Student: The target is tellurite resistance protein TerB from Bacteroidales: MIKQDFLLVQIEELAKKLAKLLKKKETPGSNTDTLADDCYKDIHLSLQEVQNATAEELTEKVPDWELLELLVKLMLADDRINTDRQQIEKAQQLLYFVQERDRTYSFDRIALAESIRSLLTE

The starting nanobody, numbered sequentially, is: QVQLVESGGGLVQAGGSLRLSCAASGRTSSIIAMGWFRQAPGKERDIVAAITMRSGRTYYADSVKGRFTISRDNAKNTVYLQMNSLKPEDTAVYYCNAVDPLSALGPGKGSWGQGTQVTVSS

Co-folded model of the target and the binder:
Amino acid sequence: MIKQDFLLVQIEELAKKLAKLLKKKETPGSNTDTLADDCYKDIHLSLQEVQNATAEELTEKVPDWELLELLVKLMLADDRINTDRQQIEKAQQLLYFVQERDRTYSFDRIALAESIRSLLTE
Amino acid sequence: QVQLVESGGGLVQAGGSLRLSCAASGRTSSIIAMGWFRQAPGKERDIVAAITMRSGRTYYADSVKGRFTISRDNAKNTVYLQMNSLKPEDTAVYYCNAVDPLSALGPGKGSWGQGTQVTVSS
Repeated sequence: MIKQDFLLVQIEELAKKLAKLLKKKETPGSNTDTLADDCYKDIHLSLQEVQNATAEELTEKVPDWELLELLVKLMLADDRINTDRQQIEKAQQLLYFVQERDRTYSFDRIALAESIRSLLTE
Repeated sequence: QVQLVESGGGLVQAGGSLRLSCAASGRTSSIIAMGWFRQAPGKERDIVAAITMRSGRTYYADSVKGRFTISRDNAKNTVYLQMNSLKPEDTAVYYCNAVDPLSALGPGKGSWGQGTQVTVSS
């Protein structure tokens, strides 16, 4: 195994919470703020910390690239963040850090990058 | 919301070529990336190639690089997979997939077609 058992459990549980959040967003008018806050708590962050930190500071707080990728997805799913261009640009910077640590060239990574580009060109 | 219909599969001799098509209908303006996956008997469904709809960036699995080419025709909402130098190990059901900005974030990865059979005889 490349990662510790505790870290693997943390990654899996956060991914499950993010999936639940995304499912709830499919319902128009739903509020996902509480689910997003719970996700940030799992990686020892608050919404305010995510919003105020630089990309570099976030990579220091979340050094594991799998958790960092989940943070990127969470930021893009969180309407309190994904409507602010500076925050979307920060998510893009975080994705660059993920790509430096995991050079797997995959559909998931392409789709995530394109989702960010879609938000920035509106 | 998006329907995907694959076509172009069939039986071909090793070294031959096939061109697969995937026509998208419905809410196609939200699609940010489309891809081809394949599933051989007893195997998991694996990514083959993908393309971003706006920028035209492409991805290819190592096993098909240099032999397969993905392309798109935005006027027809259609994606193509040109498969050259086919080998028996390319035998599989080929599935088209499309993602939008939200579905690109989650494990369910958007919309899928019904599949088209490709069989390569030696």

All structures and binding effects here come from computation rather than measurement.

The first variant changes the binder's CDR3: N to V at position 97, P to N at 101 and L to Q at 105. N97 grazes target F107, P101's backbone hydrogen-bonds to target S115, and L105 rests against target L22, K73, L76 and A77. Does this improve binding, or is it a liability?

Tutor: It's a predicted liability, with no reliable pose. Polar glutamine may suit that largely greasy patch poorly, though the edits cannot be separated.

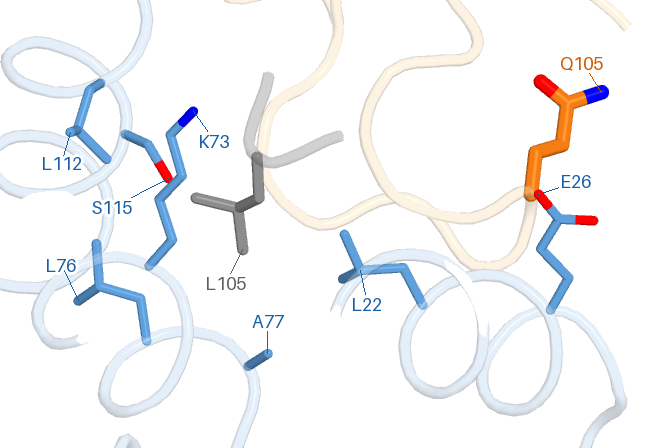
L to Q at position 105, overlaid on the parent's pose near target L22, K73 and L76, with the old side chain gray, the new orange and target residues blue. Only one of the repeated predictions is pictured each time, with dashes for its possible hydrogen bonds; the discussion ignores those that don't recur across predictions.

Student: Next come R to L at position 54 and S to T at 55 in CDR2, and L to G at 102. The old residues respectively hydrogen-bond to target T121, hydrogen-bond to E114, and touch L22 and K25. How does the interaction change?

Tutor: The predicted interaction is greatly diminished, and no convincing pose emerges. Disturbing contacts in both loops may be too much.

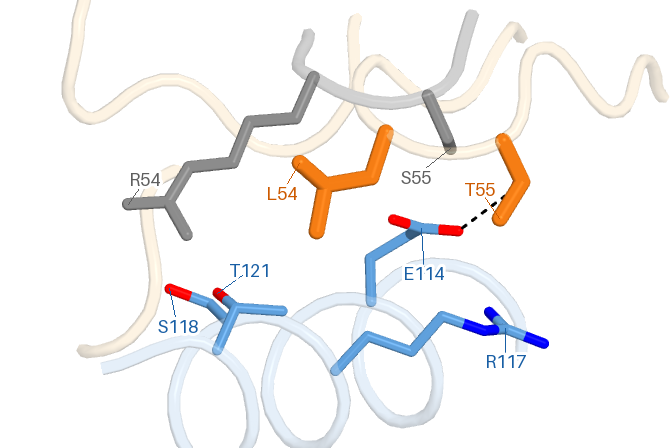
R to L at position 54 and S to T at 55, near target E114 and T121.

Student: Does L to Y at position 102, with A to M at 104, weaken or strengthen binding? L102 touches target L22 and K25, and A104 target A111.

Tutor: It weakens predicted binding. Methionine adds target L112, but tyrosine keeps only K25, and hydrogen bonds to target T121 and S115 disappear. The extra bulk probably shifts the binder.

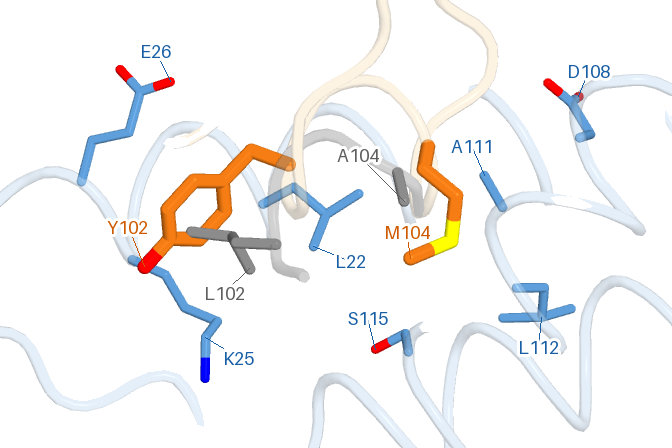
A to M at position 104 and L to Y at 102, near target K25, A111 and L112.

Student: Take M to W at position 34, Y to F at 59 and L to W at 105. M34 has no stable contact, Y59 touches target Y105, S106 and I110, and L105 occupies its greasy patch. Improvement or liability?

Tutor: A large predicted liability, without a dependable pose. Either tryptophan could be too bulky.

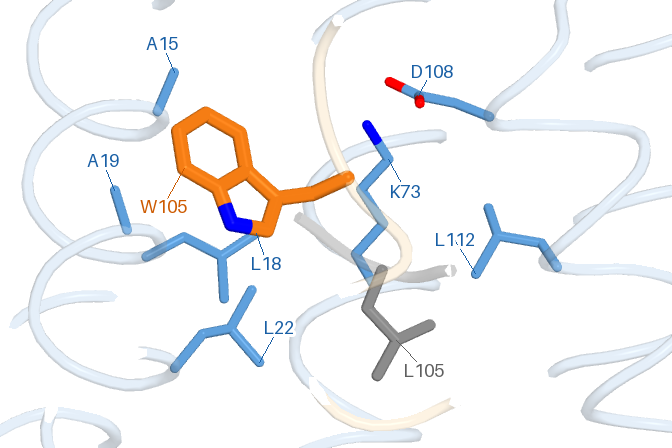
L to W at position 105, near target L22, K73 and L112.

Student: What do T to M at position 58 and Y to A at 59 do to the interaction? T58 brushes target Y105, and Y59 touches Y105, S106 and I110.

Tutor: They leave it essentially unaltered in the prediction, so the parent sequence stays. Methionine makes no lasting contact, while alanine still reaches target Y105 and I110. The ring seems dispensable.

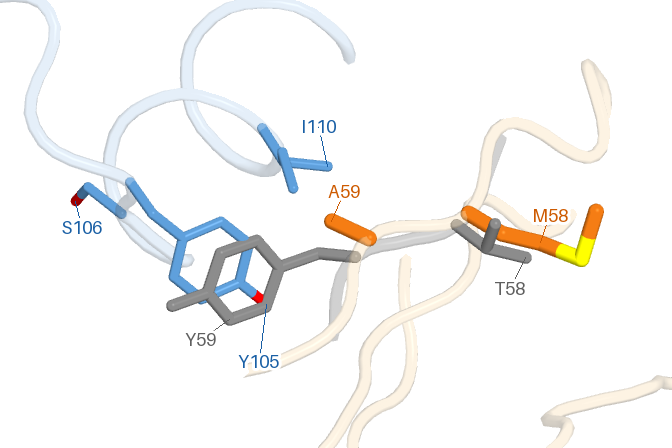
Y to A at position 59 and T to M at 58, near target Y105 and I110.

Student: Consider Y to F at position 59, V to L at 99 and L to F at 105. Y59 and L105 sit as before, and V99 grazes target F107. Weaker or stronger?

Tutor: Much weaker in the prediction, with no trustworthy pose. Since binder position 59 tolerated alanine, the larger CDR3 side chains are likelier causes.

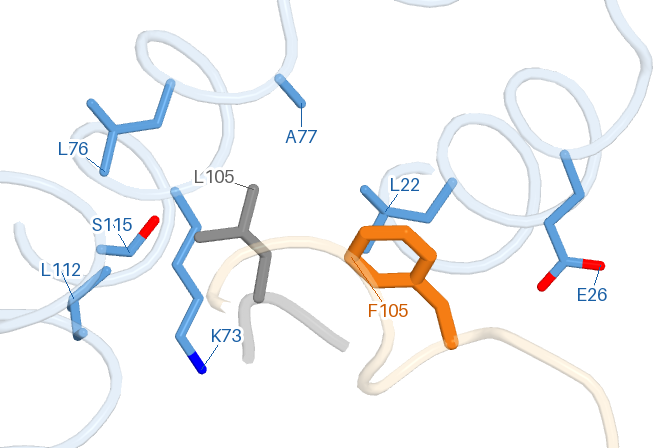
L to F at position 105, overlaid on the parent's pose near target L22, K73 and L76.

Student: In CDR3, K109 forms a salt bridge with target D108 and lies near target K73. Does K to G at position 109 improve binding, or is it a liability?

Tutor: It improves predicted binding and enters the parent sequence. Glycine makes no steady contact; binder R57 gains target I110, while binder A104 and P107 lose theirs. Relieving repulsion from K73, or freeing the loop, may outweigh the salt bridge.

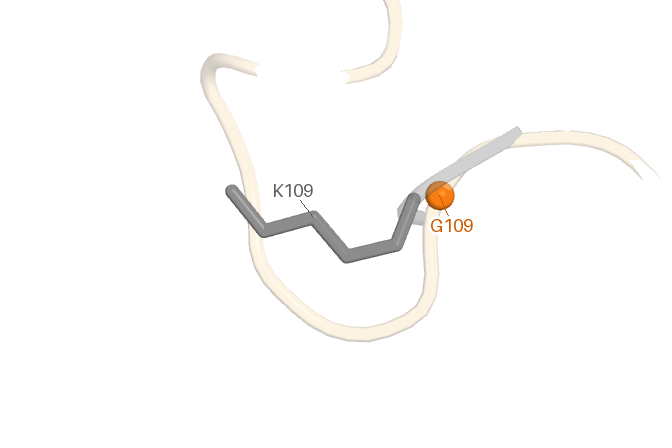
K to G at position 109, with the old binder overlaid on the new pose and no target residue close enough to draw.

Student: State how A to W at position 50, L to Y at 102 and L to V at 105 alter the interaction. A50 touches target F107; both leucines touch target L22 and A77, with L102 also on K25 and L105 on L76.

Tutor: The modelled interaction is sharply diminished, and the pose is uncertain. Tryptophan could crowd F107, or valine underfill its patch.

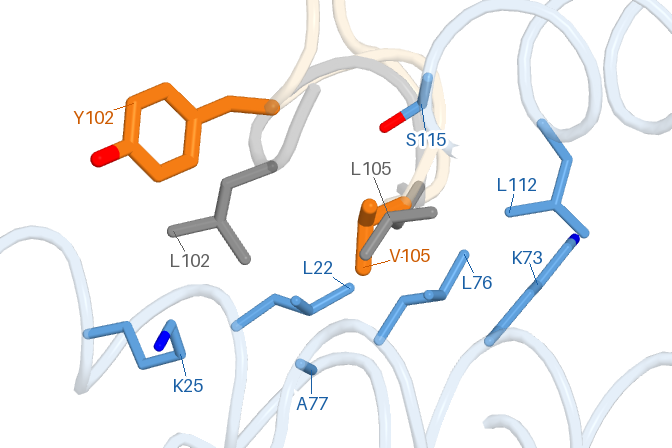
L to V at position 105 and L to Y at 102, near target L22, K25 and L76.

Student: Now I to A at position 51, D to N at 100 and P to V at 101. I51 brushes target F107, D100 has no stable contact, and P101 touches target S115 and L119. Weaker or stronger?

Tutor: Predicted binding weakens. Alanine makes no steady contact, asparagine grazes S115, and valine keeps L119 and the backbone bond to S115 but packs less. These small differences don't clearly explain the result.

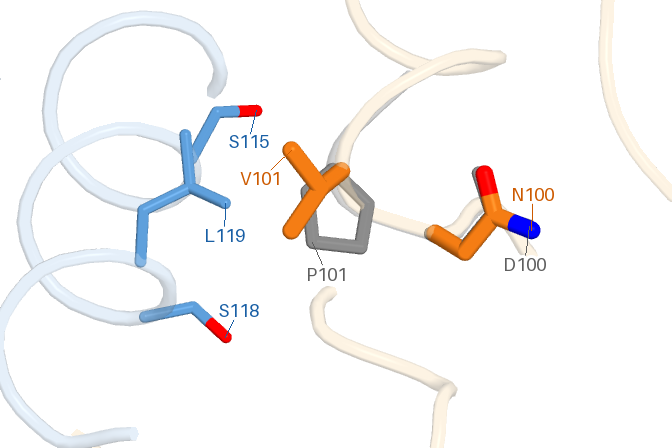
P to V at position 101 and D to N at 100, near target S115 and L119.

Student: What about P to R at position 101 and G to Y at 106? P101 lies against target S115 and L119, and G106 skims target L22. Improvement or liability?

Tutor: A predicted improvement, and both carry forward. Arginine retains proline's contacts and hydrogen-bonds to target L76's backbone. Tyrosine lies against target L22 and K23 and hydrogen-bonds to E26. The added reach plausibly helps, although both binder leucines lose target A77.

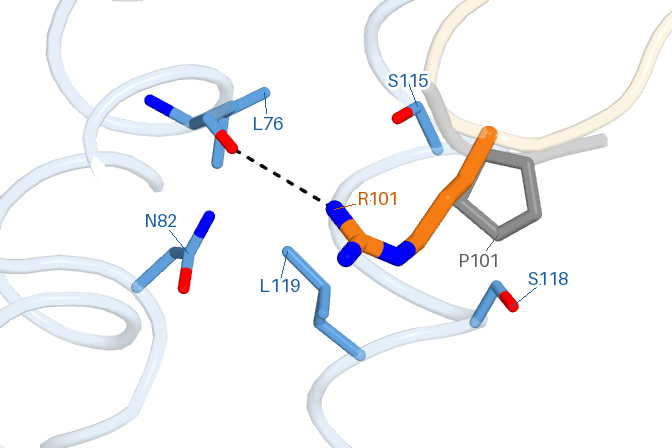
P to R at position 101, near target L76, S115 and L119.

Student: How does R to V at position 101 alter the interaction, given arginine's contacts with target L76, S115 and L119?

Tutor: The predicted interaction is about unaltered, and arginine stays. Valine loses the L76 bond but keeps the rest. That bond therefore seems optional, suggesting binder Y106 mattered more to the previous gain.

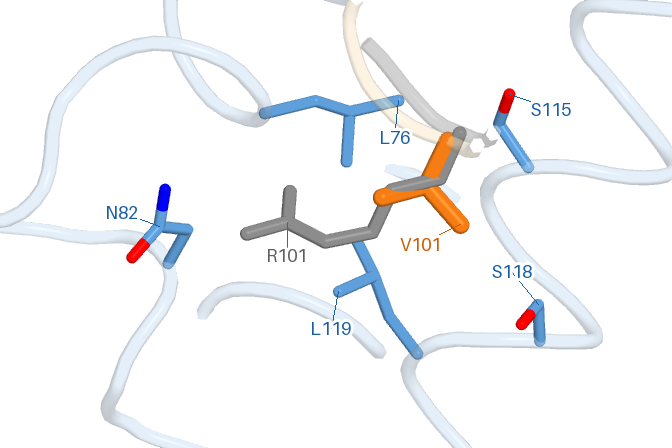
R to V at position 101, near target L76, S115 and L119.

Student: Next are A to L at position 33 in CDR1, S to D at 55 and Y to L at 106. A33 touches target F107, S55 hydrogen-bonds to target E114, and Y106 meets target L22, K23 and E26. Does binding weaken or strengthen?

Tutor: It strengthens in the prediction, and all three join the parent sequence. L33 spans target F107, I110 and A111, L106 moves to target A19, and binder F37 gains F107. Fuller hydrophobic packing may outweigh the lost hydrogen bonds and D55's like charge beside E114.

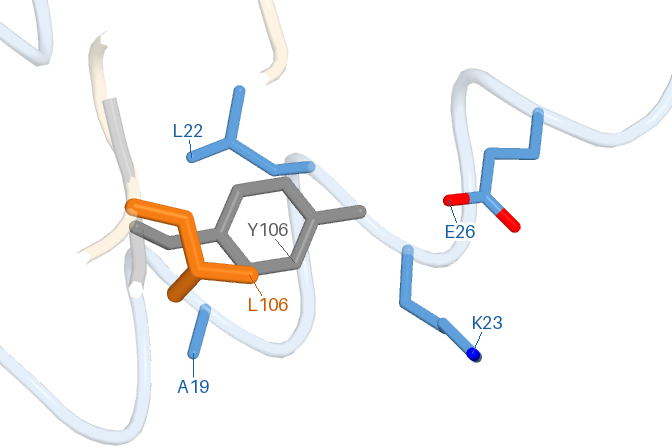
Y to L at position 106, near target A19, L22 and E26.

Student: Take L to A at position 33, R to V at 101 and P to Y at 107. L33 covers target F107, I110 and A111, R101 meets target L76, S115 and L119, and P107 touches target D108. Improvement or liability?

Tutor: A large predicted liability. Alanine keeps only F107, valine loses the L76 bond, and tyrosine merely grazes D108. Binder L105 also loses its backbone bond to target K73. Valine alone was neutral earlier, which points toward the other edits.

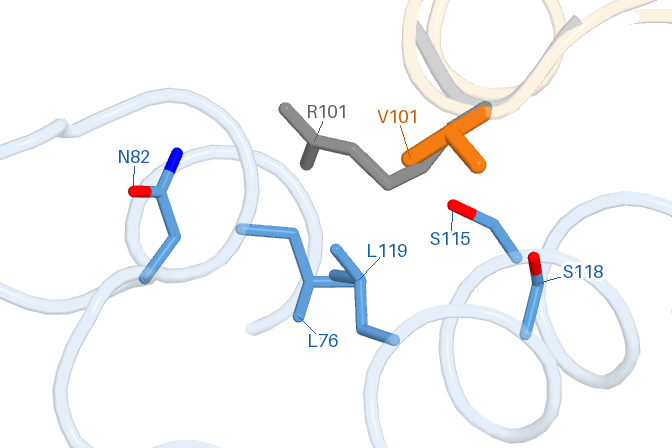
R to V at position 101, near target L76, S115 and L119.

Student: How do Y to W at position 59, L to Y at 106 and P to K at 107 alter the interaction? The old residues respectively touch target Y105 and I110, A19, and D108.

Tutor: The predicted interaction is diminished. Tryptophan adds a hydrogen bond to target Y105's backbone and tyrosine regains target L22 and E26, but lysine hardly reaches D108 and binder L105 loses target K73. Proline may be holding CDR3 in shape.

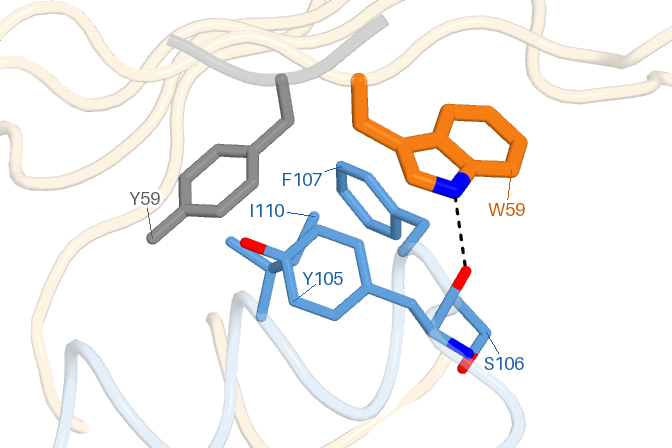
Y to W at position 59, near target Y105, S106 and I110.

Student: Do T to S at position 52 and L to G at 102 weaken or strengthen binding? T52 touches target E114, and L102 target K25.

Tutor: They weaken predicted binding. Serine hydrogen-bonds to E114, but glycine only brushes target L22. Binder R101 trades target L76 for S118, and binder L105 stops packing against K73, suggesting a loosened CDR3.

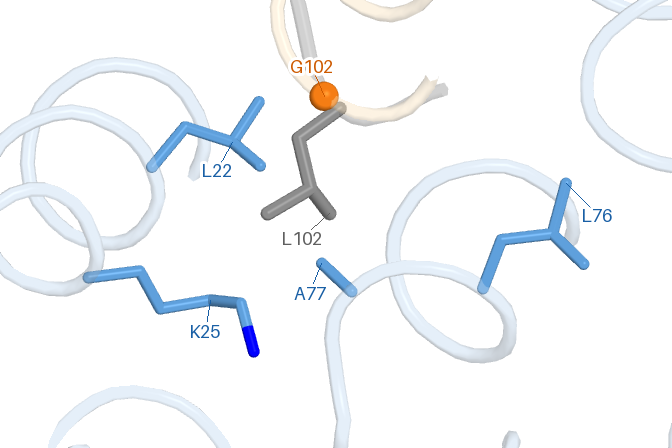
L to G at position 102, near target L22 and K25.

Student: Does L to R at position 105 improve binding, or is it a liability? Leucine touches target L22, K73, L76 and A77, with a backbone bond to K73.

Tutor: It's a large predicted liability. Arginine keeps L22 and L76 and hydrogen-bonds to L76's backbone, but loses K73 and A77. Binder L102 and P107 lose contacts too. A long, positive side chain probably fits poorly in a greasy patch beside a lysine.

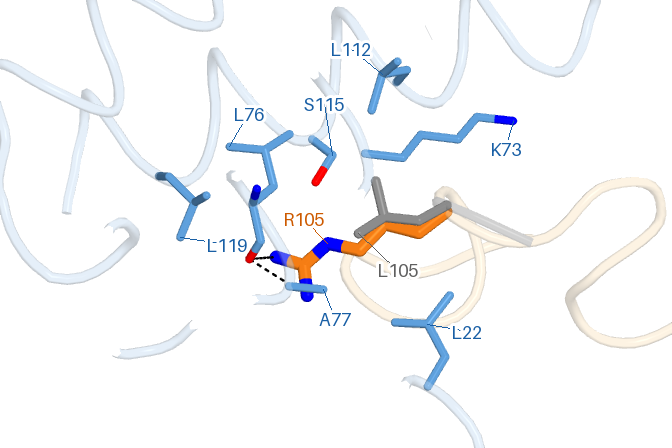
L to R at position 105, near target L22, K73, L76 and A77.

Student: What do R to N at positions 54 and 57, with L to I at 105, do to the interaction? R54 touches target T121, R57 forms a salt bridge with target E114, both lie near target R117, and L105 fills its patch.

Tutor: They diminish it in the prediction. N54 barely reaches the target, N57 makes no steady contact, and isoleucine loses target A77. Those losses apparently outweigh any relief from R117's like charge.

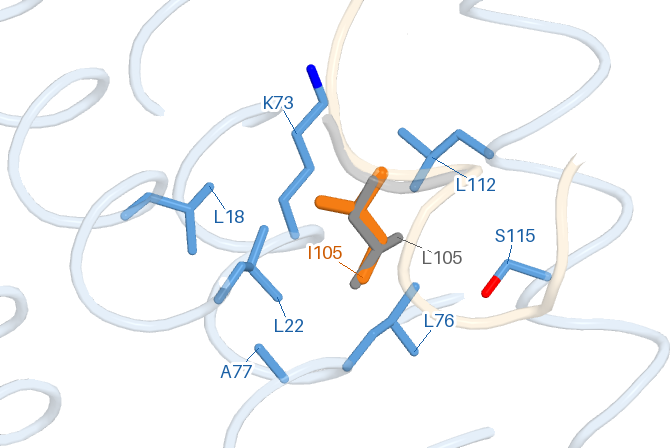
L to I at position 105, near target L22, K73, L76 and A77.

Student: Consider I to V at position 32, G to A at 35 and R to V at 57. I32 touches target E114 and S115, G35 skims target F107, and R57 pairs with E114. Weaker or stronger?

Tutor: Predicted binding weakens. Alanine settles against F107, but V32 loses S115 and V57 loses the salt bridge, either of which could be responsible.

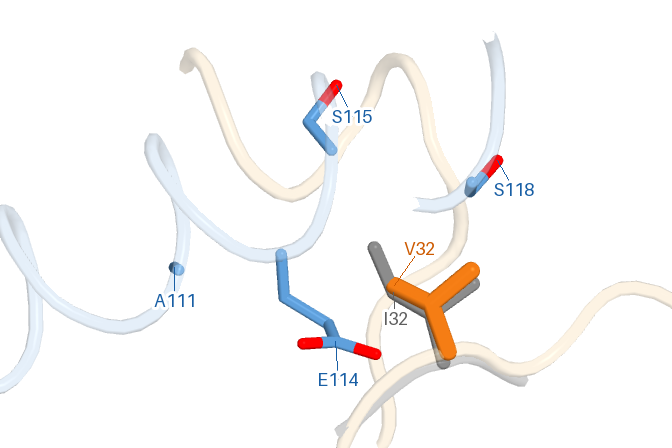
I to V at position 32, near target E114 and S115.

Student: Which design is best overall, and what does this target want?

Tutor: The best carries L33, D55, R101, L106 and G109. It has a confidently modelled interface and far better predicted binding than the start: QVQLVESGGGLVQAGGSLRLSCAASGRTSSIILMGWFRQAPGKERDIVAAITMRDGRTYYADSVKGRFTISRDNAKNTVYLQMNSLKPEDTAVYYCNAVDRLSALLPGGGSWGQGTQVTVSS

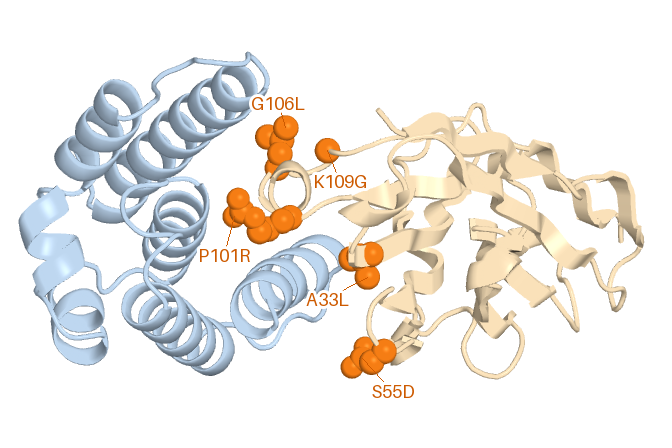
The final complex, target pale blue and binder pale orange, with side chains that differ from the start as orange spheres.

Tutor: The predictions favor hydrophobic cover on two helical patches. Binder L33, F37, I47 and A50 surround target F107, with L33 extending to I110 and A111. Binder L105 fits target L22, K73, L76 and A77, flanked by L102 and L106. Every variant replacing L105 fares worse, though only arginine is tested alone.

They also favor keeping binder I32 against target S115, R57 paired with target E114, and P107 beside target D108, although that evidence comes from combined edits. Binder position 101 accepts arginine or valine with its backbone bond to S115 intact, position 59 seems tolerant of a small side chain, and position 109 prefers glycine to lysine.

The things to avoid appear to be positive charge near target K73, glycine at binder position 102, and trading snug packing for an extra hydrogen bond.